# Side-chain swaps in a minibinder for a thioredoxin-like protein

The target is a thioredoxin-like protein from Desulfobotulus: MEVFFYKLPVCPRCLAAERHVRRILADSPHEIHTMDILKNRQRAREEGISMAPAIRVNRRVLSGLWLSEMKIRKFLEESFEMDQG

The starting binder is: QNFEELAEEVNEEELSPDEREMLRLAREGFEEAKKVFSPEDFALFERVLSGDSSLVYEVYDIIRTTPLTSRQRFLMGEAVKWAVYVILNDPNN

Co-folded model of the target and the binder:
């Protein structure tokens, strides 16, 4: 499964969220793709992403000013469960 | 039109909770940048906050290289993030 993580360079909340994602997925076969949201703004707009940090798995997006580890874990687990069908 | 004027014209009742927090942090970052940046660096910072996306990475370099507290760096990064958010939500950009 491909996981797309949108961030900005000087963004401590993005860094924290990215560490959560990498920790949750550390032993999984899922790939993590990091995306600078401004350099990829057209793609971000098309995918419904306007705020960093943001995580996209297939058609699902989680974004917000502060993404706790619990929110991220729930989002990822739900996203992978939906794909098992 | 500069950031302070744009920020005062915002109708906060129309903003989501996340957008209000972003603007609040951006105002704090603006005030911190005003205190610590040279006039030249502050002018670039303000142009980014007013919507000039072409200067974002130059301003990030200024934030990285200026002696700042962790709080100041956080707030200035949040201010640039608010500017990028506005750019991303403006269909004309």
């Amino acid at each position: 499964m491909e996981v797309f993580f949108y961030k900005l360079p000087v963004c401590p909340r993005c860094l924290a969220a990215e560490r959560h994602v990498r920790r949750i997925l550390a032993d999984s076969p899922h790939e993590i793709h990091t995306m600078d949201i401004l350099k990829n703004r057209q793609r971000a707009r098309e995918e419904g992403i306007s705020m960093a940090p943001a995580i996209r798995v297939n058609r699902r997006v989680l974004s917000g000013l502060w993404l706790s580890e619990m929110k991220i874990r729930k989002f990822l687990e739900e996203s992978f469960e939906m794909d098992q069908g | 039109q500069n950031f302070e004027e744009l920020a005062e014209e915002v109708n906060e009742e129309e903003l989501s909770p996340d957008e209000r927090e972003m603007l609040r942090l951006a105002r704090e970052g603006f005030e911190e940048a005003k205190k610590v940046f040279s006039p030249e660096d502050f002018a670039l910072f303000e142009r980014v906050l007013s919507g000039d996306s072409s200067l974002v990475y130059e301003v990030y370099d200024i934030i990285r290289t200026t002696p700042l507290t962790s709080r100041q760096r956080f707030l200035m990064g949040e201010a640039v993030k608010w500017a990028v958010y506005v750019i991303l939500n403006d269909p004309n950009n």

Every structure and binding effect here comes from computation, not measurement.

1. Could lysine in place of the binder's Leu25, with serine in place of Leu88, cost it some grip on the target? Result: yes, the predicted grip loosens greatly. Leu25 only grazes the target's Arg13, but Leu88 nestles against the target's Ile37, Arg41 and Ser50, its backbone hydrogen-bonding to Arg45. The mutant cannot be placed reliably. Serine may leave that site underfilled, and lysine may repel Arg13.

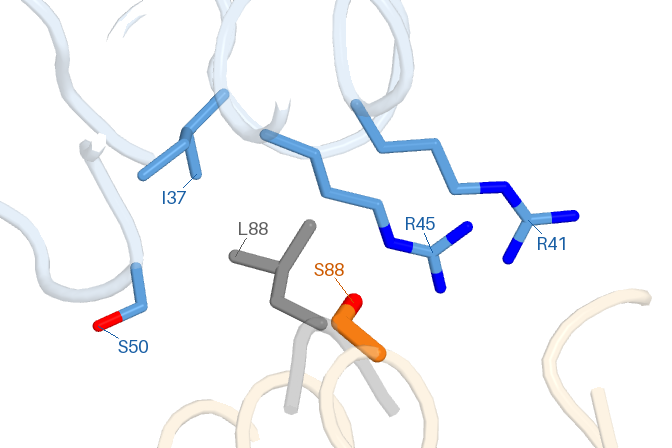
Serine in place of Leu88, laid onto the earlier pose near Ile37, Arg41, Arg45 and Ser50, with the old side chain gray, the new one orange and target residues blue. Only one of the repeated predictions is pictured each time, with dashes for its possible hydrogen bonds; only those that persist from model to model count as bonds in the text.

2. With arginine in place of the binder's Glu21 and leucine in place of Val56, is the mutant better, worse or the same? Result: much worse in predicted binding than the best design so far. Glu21 rests on the target's Leu65, and Val56 on its Leu38. No dependable binding arrangement emerges after the swaps. Either the charge reversal or the extra bulk could be responsible.

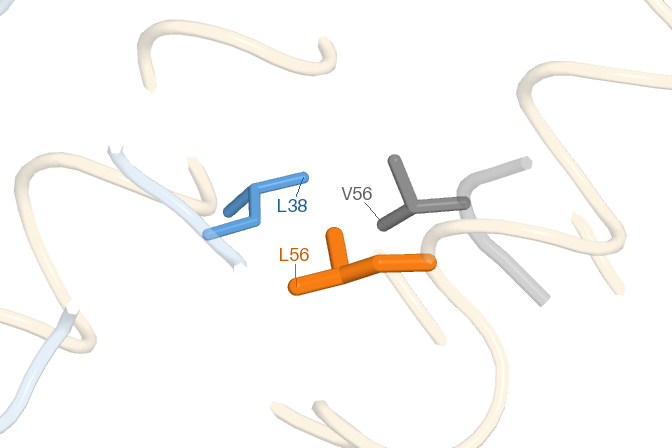
Leucine in place of Val56, beside the target's Leu38.

3. Does tyrosine in place of the binder's Leu88 improve on the best design so far? Result: no, predicted binding declines sharply. This swap comes alone, so position 88 clearly matters to the prediction. The mutant's position on the target is uncertain, but a long, rigid ring probably fits poorly where leucine meets the target's Ile37, Arg41 and Ser50.

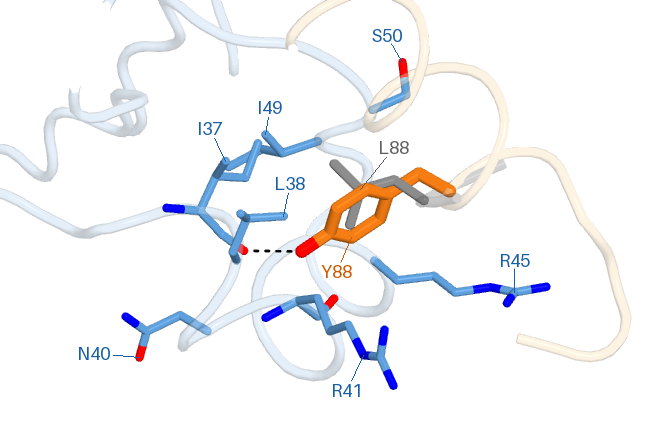
Tyrosine in place of Leu88, with target residues including Ile37, Arg41, Arg45 and Ser50.

4. Would glutamate in place of the binder's Tyr57, with lysine in place of Arg73, bind more weakly or more strongly? Result: far more weakly, the prediction says. Tyr57 lies across the target's Pro9, Asp36, Leu38 and Lys39 and hydrogen-bonds to Asp36, while Arg73 touches the target's Val10. The mutant finds no convincing fit. Glutamate gives up the ring and could repel Asp36, though the lysine may contribute too.

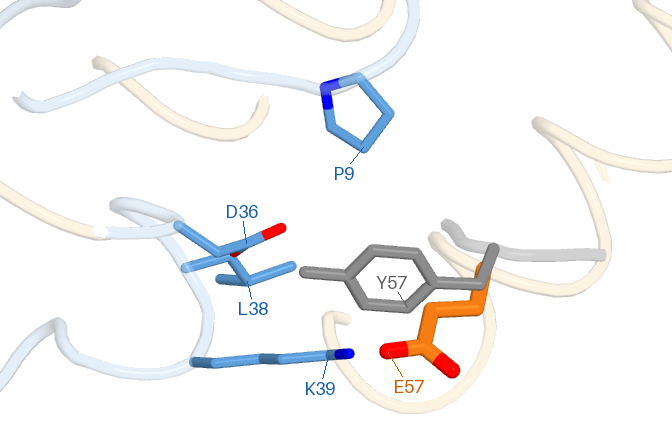
Glutamate in place of Tyr57, near the target's Pro9, Asp36, Leu38 and Lys39.

5. Weaker or stronger: the binder with leucine in place of Ser53 and tryptophan in place of Glu78? Result: predicted to be much weaker. Ser53 hydrogen-bonds to the target's Arg41, and Glu78 brushes the target's Arg13 and Leu65. The new contacts cannot be trusted, but leucine's side chain cannot make that bond, and tryptophan puts uncharged bulk beside a positive residue. Either might hurt.

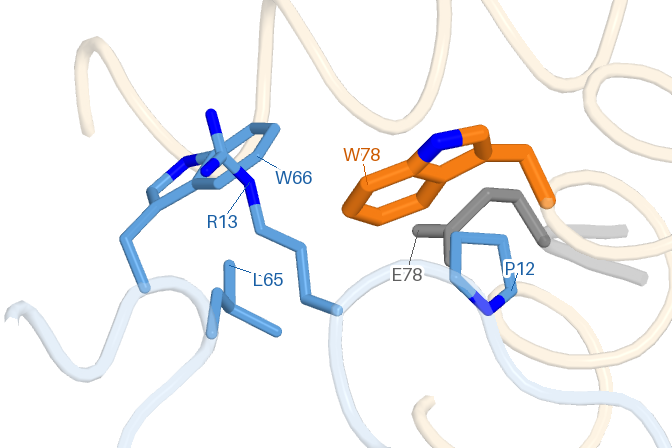
Tryptophan in place of Glu78, near the target's Pro12, Arg13, Leu65 and Trp66.

6. A quick check on glutamine in place of the binder's Arg64 and arginine in place of Lys81: gain, loss or wash? Result: a predicted loss. Gln64 keeps the contact with the target's Val10. Arg81 still touches the target's Leu8 but loses Cys11, hydrogen-bonds to the Ala52 backbone and sits near the like-charged Arg13. Elsewhere, the binder's Glu78 gains a salt bridge to Arg13, and its Asn89 bonds to the backbone of the target's Ser50. These mixed changes do not clearly explain the loss.

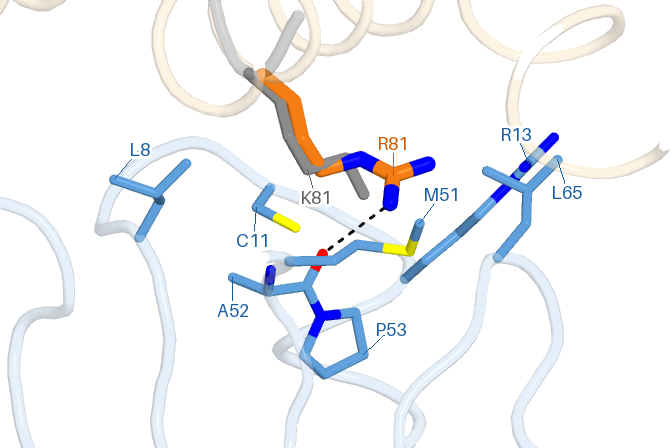
Arginine in place of Lys81, with target residues including Leu8, Cys11, Arg13 and Ala52.

7. Could phenylalanine in place of the binder's Met22, with asparagine in place of Tyr60, weaken its hold? Result: yes, the modelled hold slackens severely. Met22 leans on the target's Met51 and Leu65, and Tyr60 covers its Pro9 and Val10. The mutant has no clear resting place. Stiff phenylalanine may not follow methionine's shape, and small, polar asparagine would cover less of that nonpolar loop.

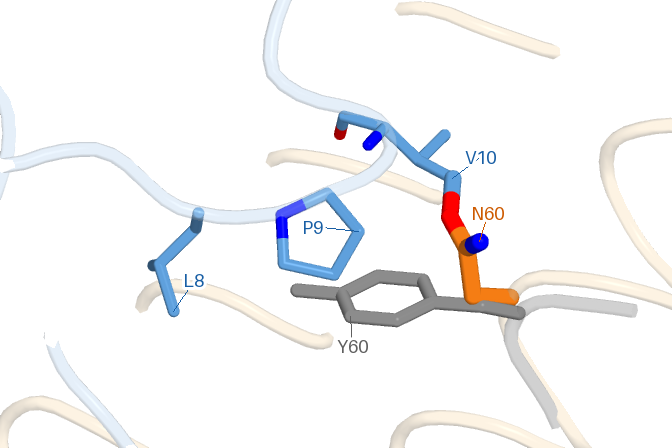
Asparagine in place of Tyr60, near the target's Leu8, Pro9 and Val10.

8. Is the binder better, worse or the same with lysine in place of Tyr57 and glutamate in place of Lys81? Result: far worse, by prediction. Tyr57 again loses the ring it lays against the target's Pro9 and Leu38, while Lys81 normally touches the target's Leu8 and Cys11. No reliable complex results. Both charges have now fared badly at 57, suggesting that the ring matters, although neither was tried alone.

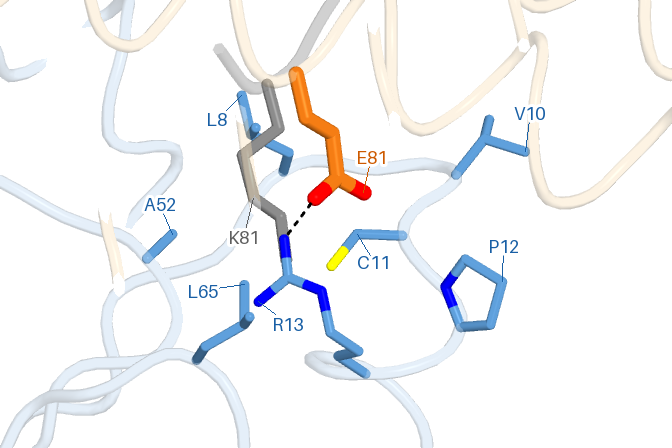
Glutamate in place of Lys81, with target residues including Leu8, Cys11 and Arg13.

9. Compared with the best design so far, does aspartate in place of the binder's Glu46 improve binding? Result: yes, predicted binding improves. Position 46 lies in the third helix, and neither side chain keeps up any contact with the target, so contacts do not explain the gain. Asp46 is carried forward.

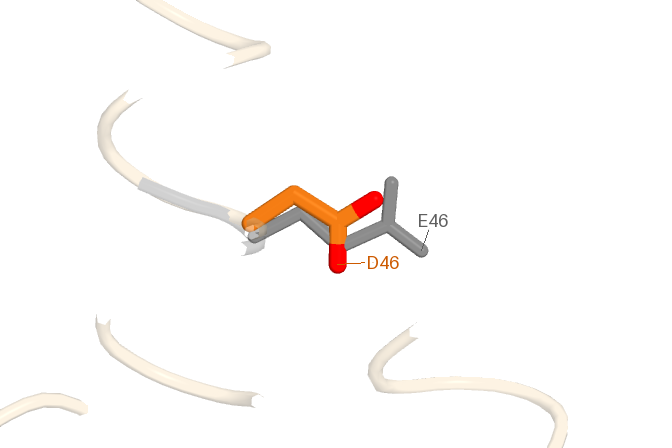
Aspartate in place of Glu46, with no target residue near enough to draw.

10. Would tyrosine in place of the binder's Asp18, with glycine in place of Arg64, make it weaker or stronger? Result: it is expected to be far weaker. In the best design so far, Asp18 skims the target's Gly64 and Leu65, and Arg64 rests against its Val10. How the mutant docks is unclear. Tyrosine may crowd the target's loop, while glycine removes a contacting side chain and tends to destabilize helices.

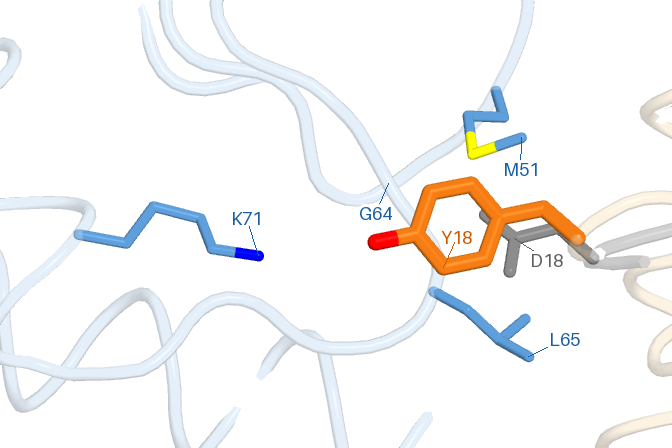
Tyrosine in place of Asp18, near the target's Met51, Gly64, Leu65 and Lys71.

11. Weaker or stronger: the binder with leucine in place of Tyr60 and tryptophan in place of Asn93? Result: much weaker, as computed. Tyr60 lies over the target's Pro9 and Val10, and the backbone of Asn93, at the binder's tail, hydrogen-bonds to the target's Arg45. The mutant settles into no trustworthy arrangement. Nonpolar character alone may not suffice at 60, but the tryptophan clouds that reading.

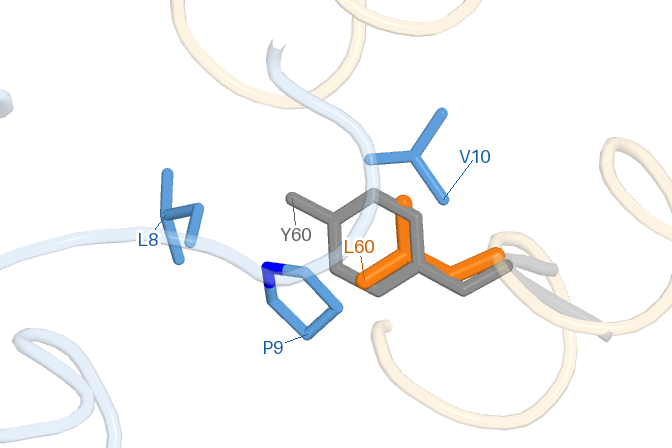
Leucine in place of Tyr60, laid onto the earlier pose near the target's Leu8, Pro9 and Val10.

12. Glutamine in place of the binder's Leu88: gain, loss or wash? Result: a large predicted loss. Gln88 keeps leucine's contacts with the target's Arg41 and Ser50 and the backbone bond to Arg45. It even adds hydrogen bonds to the backbones of the target's Arg41 and Ile49, but it loses Ile37. Together with the serine and tyrosine mutants, this suggests that a snug nonpolar fit is worth more here than extra hydrogen bonds.

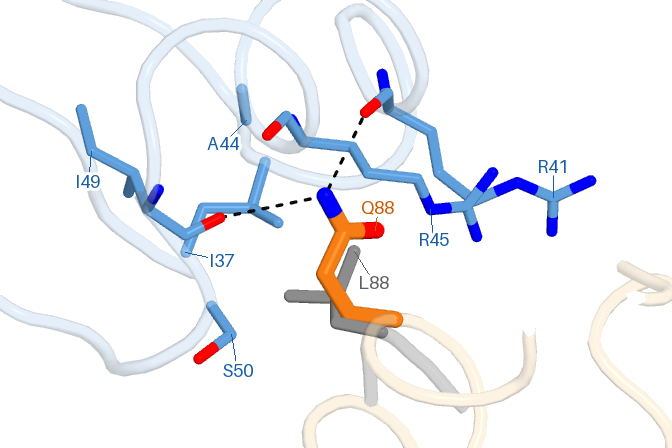
Glutamine in place of Leu88, with target residues including Ile37, Arg41, Ile49 and Ser50.

13. Could lysine in place of the binder's Tyr60 loosen its grip? Result: yes, the predicted grip loosens drastically. The mutant cannot be positioned with any certainty, and no second swap shares the blame. Asparagine, leucine and lysine all lack tyrosine's flat ring, which plausibly suits the target's Pro9 and Val10.

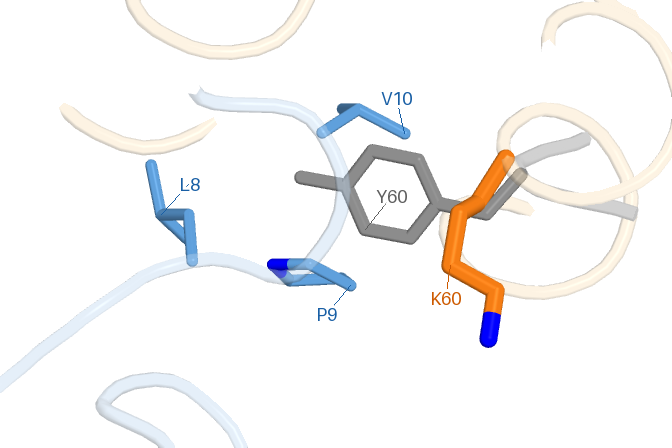
Lysine in place of Tyr60, near the target's Leu8, Pro9 and Val10.

14. Is the binder better, worse or the same with glutamate in place of Leu25 and glutamine in place of Glu28? Result: far better in predicted binding. Where leucine only grazed the target's Arg13, Glu25 forms a salt bridge with it. Position 28 has no lasting target contact before or after. The binder's Glu78 also pairs with Arg13, its Asp18 hydrogen-bonds to the backbone of the target's Leu65, and its Lys81 reaches the target's Ala52. Matching Arg13's charge is a likely explanation, consistent with the earlier lysine mutant at 25, though neither swap is tested alone. Both are carried forward.

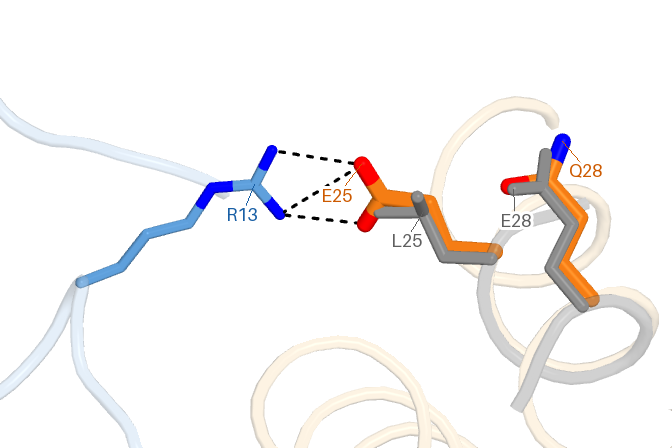
Glutamate in place of Leu25 and glutamine in place of Glu28, with the target's Arg13.

15. Does alanine in place of the binder's Glu14, with phenylalanine in place of Tyr85, improve on the best design so far? Result: yes, modelled binding improves. Position 14, in a loop, has no steady hold on the target either way. Phe85 keeps tyrosine's contact with the target's Ser50 but leaves Met51, which the binder's Asp18 and Glu19 now touch. Dropping the hydroxyl may let that region settle differently, but the alanine could also matter. Both swaps stay.

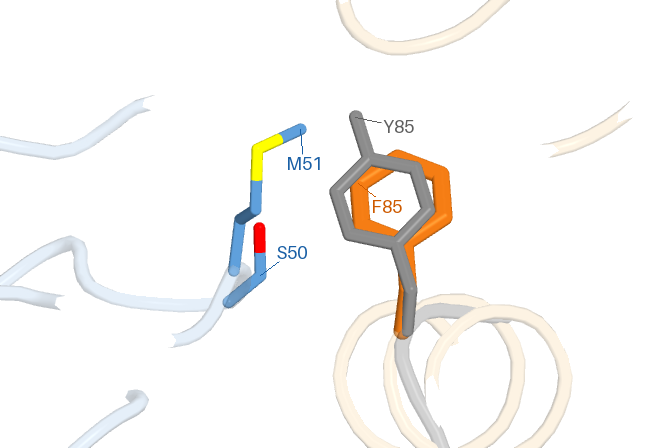
Phenylalanine in place of Tyr85, beside the target's Ser50 and Met51.

16. Would tryptophan in place of the binder's Phe74, with methionine in place of Lys81, bind more weakly or more strongly? Result: more weakly, the prediction suggests. Trp74 keeps the target's Pro12 and Arg13 and adds Trp66. Met81 keeps the target's Leu8 and Cys11, adds Val10 and removes a like charge near Arg13, but loses the contact and backbone hydrogen bond with Ala52. The binder's Tyr57 gains the target's Leu8, and its Glu78 gains close contact with Pro12 and Arg13. However, its Asp18 and Glu19 leave the target's Met51, and its Arg64 leaves Val10. The losses may outweigh the gains, and neither swap can be singled out.

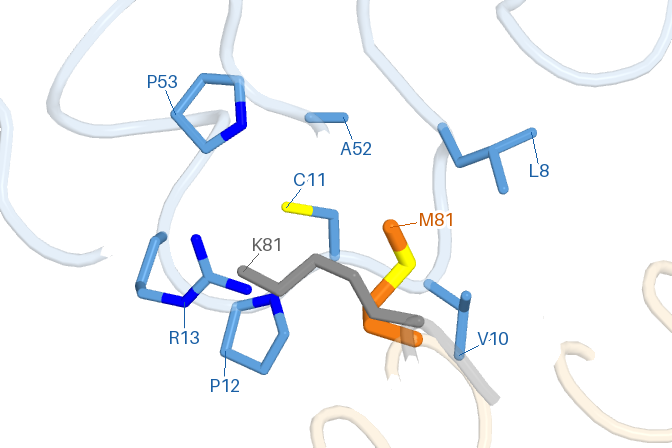
Methionine in place of Lys81, with target residues including Leu8, Val10, Cys11 and Ala52.

The best design overall is mutant 15, which carries Ala14, Glu25, Gln28, Asp46 and Phe85 and is predicted to bind far better than the start: QNFEELAEEVNEEALSPDEREMLREARQGFEEAKKVFSPEDFALFDRVLSGDSSLVYEVYDIIRTTPLTSRQRFLMGEAVKWAVFVILNDPNN

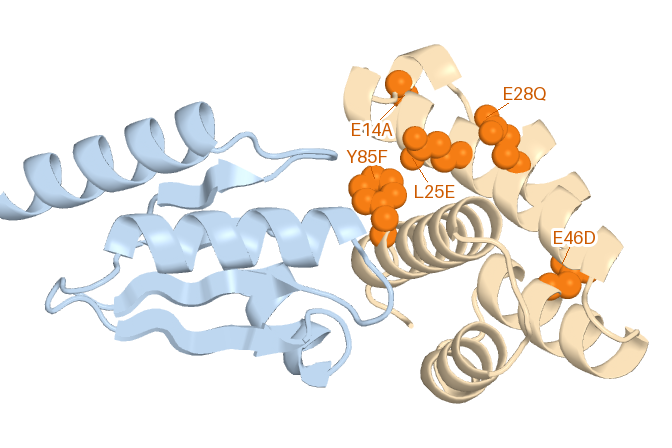
The final complex, with the target pale blue, the binder pale orange and the changed side chains as orange spheres.

What does this target want? The predictions most clearly favor leucine at binder position 88, against the target's Ile37, Arg41 and Ser50, and tyrosine at 60, over its Pro9 and Val10. They also favor acidic side chains at 25 and 78 facing the target's Arg13, tyrosine at 57 beside its Asp36 and Leu38, and lysine at 81 reaching its Leu8, Cys11 and Ala52, though that evidence comes from paired swaps.

Around this core, the final model has the binder's Asp18, Glu19, Glu21 and Met22 covering the target's Met51 and Leu65 patch, and its Val56 and Val84 meeting Leu38. The binder's Phe74 sits by the target's Pro12, Phe85 by Ser50 and Ser53 by Arg41, while backbone groups near the tail hold Arg45. Aspartate at 46 is favored for reasons the contacts do not reveal.

The predictions argue against polar or oversized side chains at 88, against removing the rings at 57 and 60, and against assuming that an extra hydrogen bond repays a lost nonpolar fit.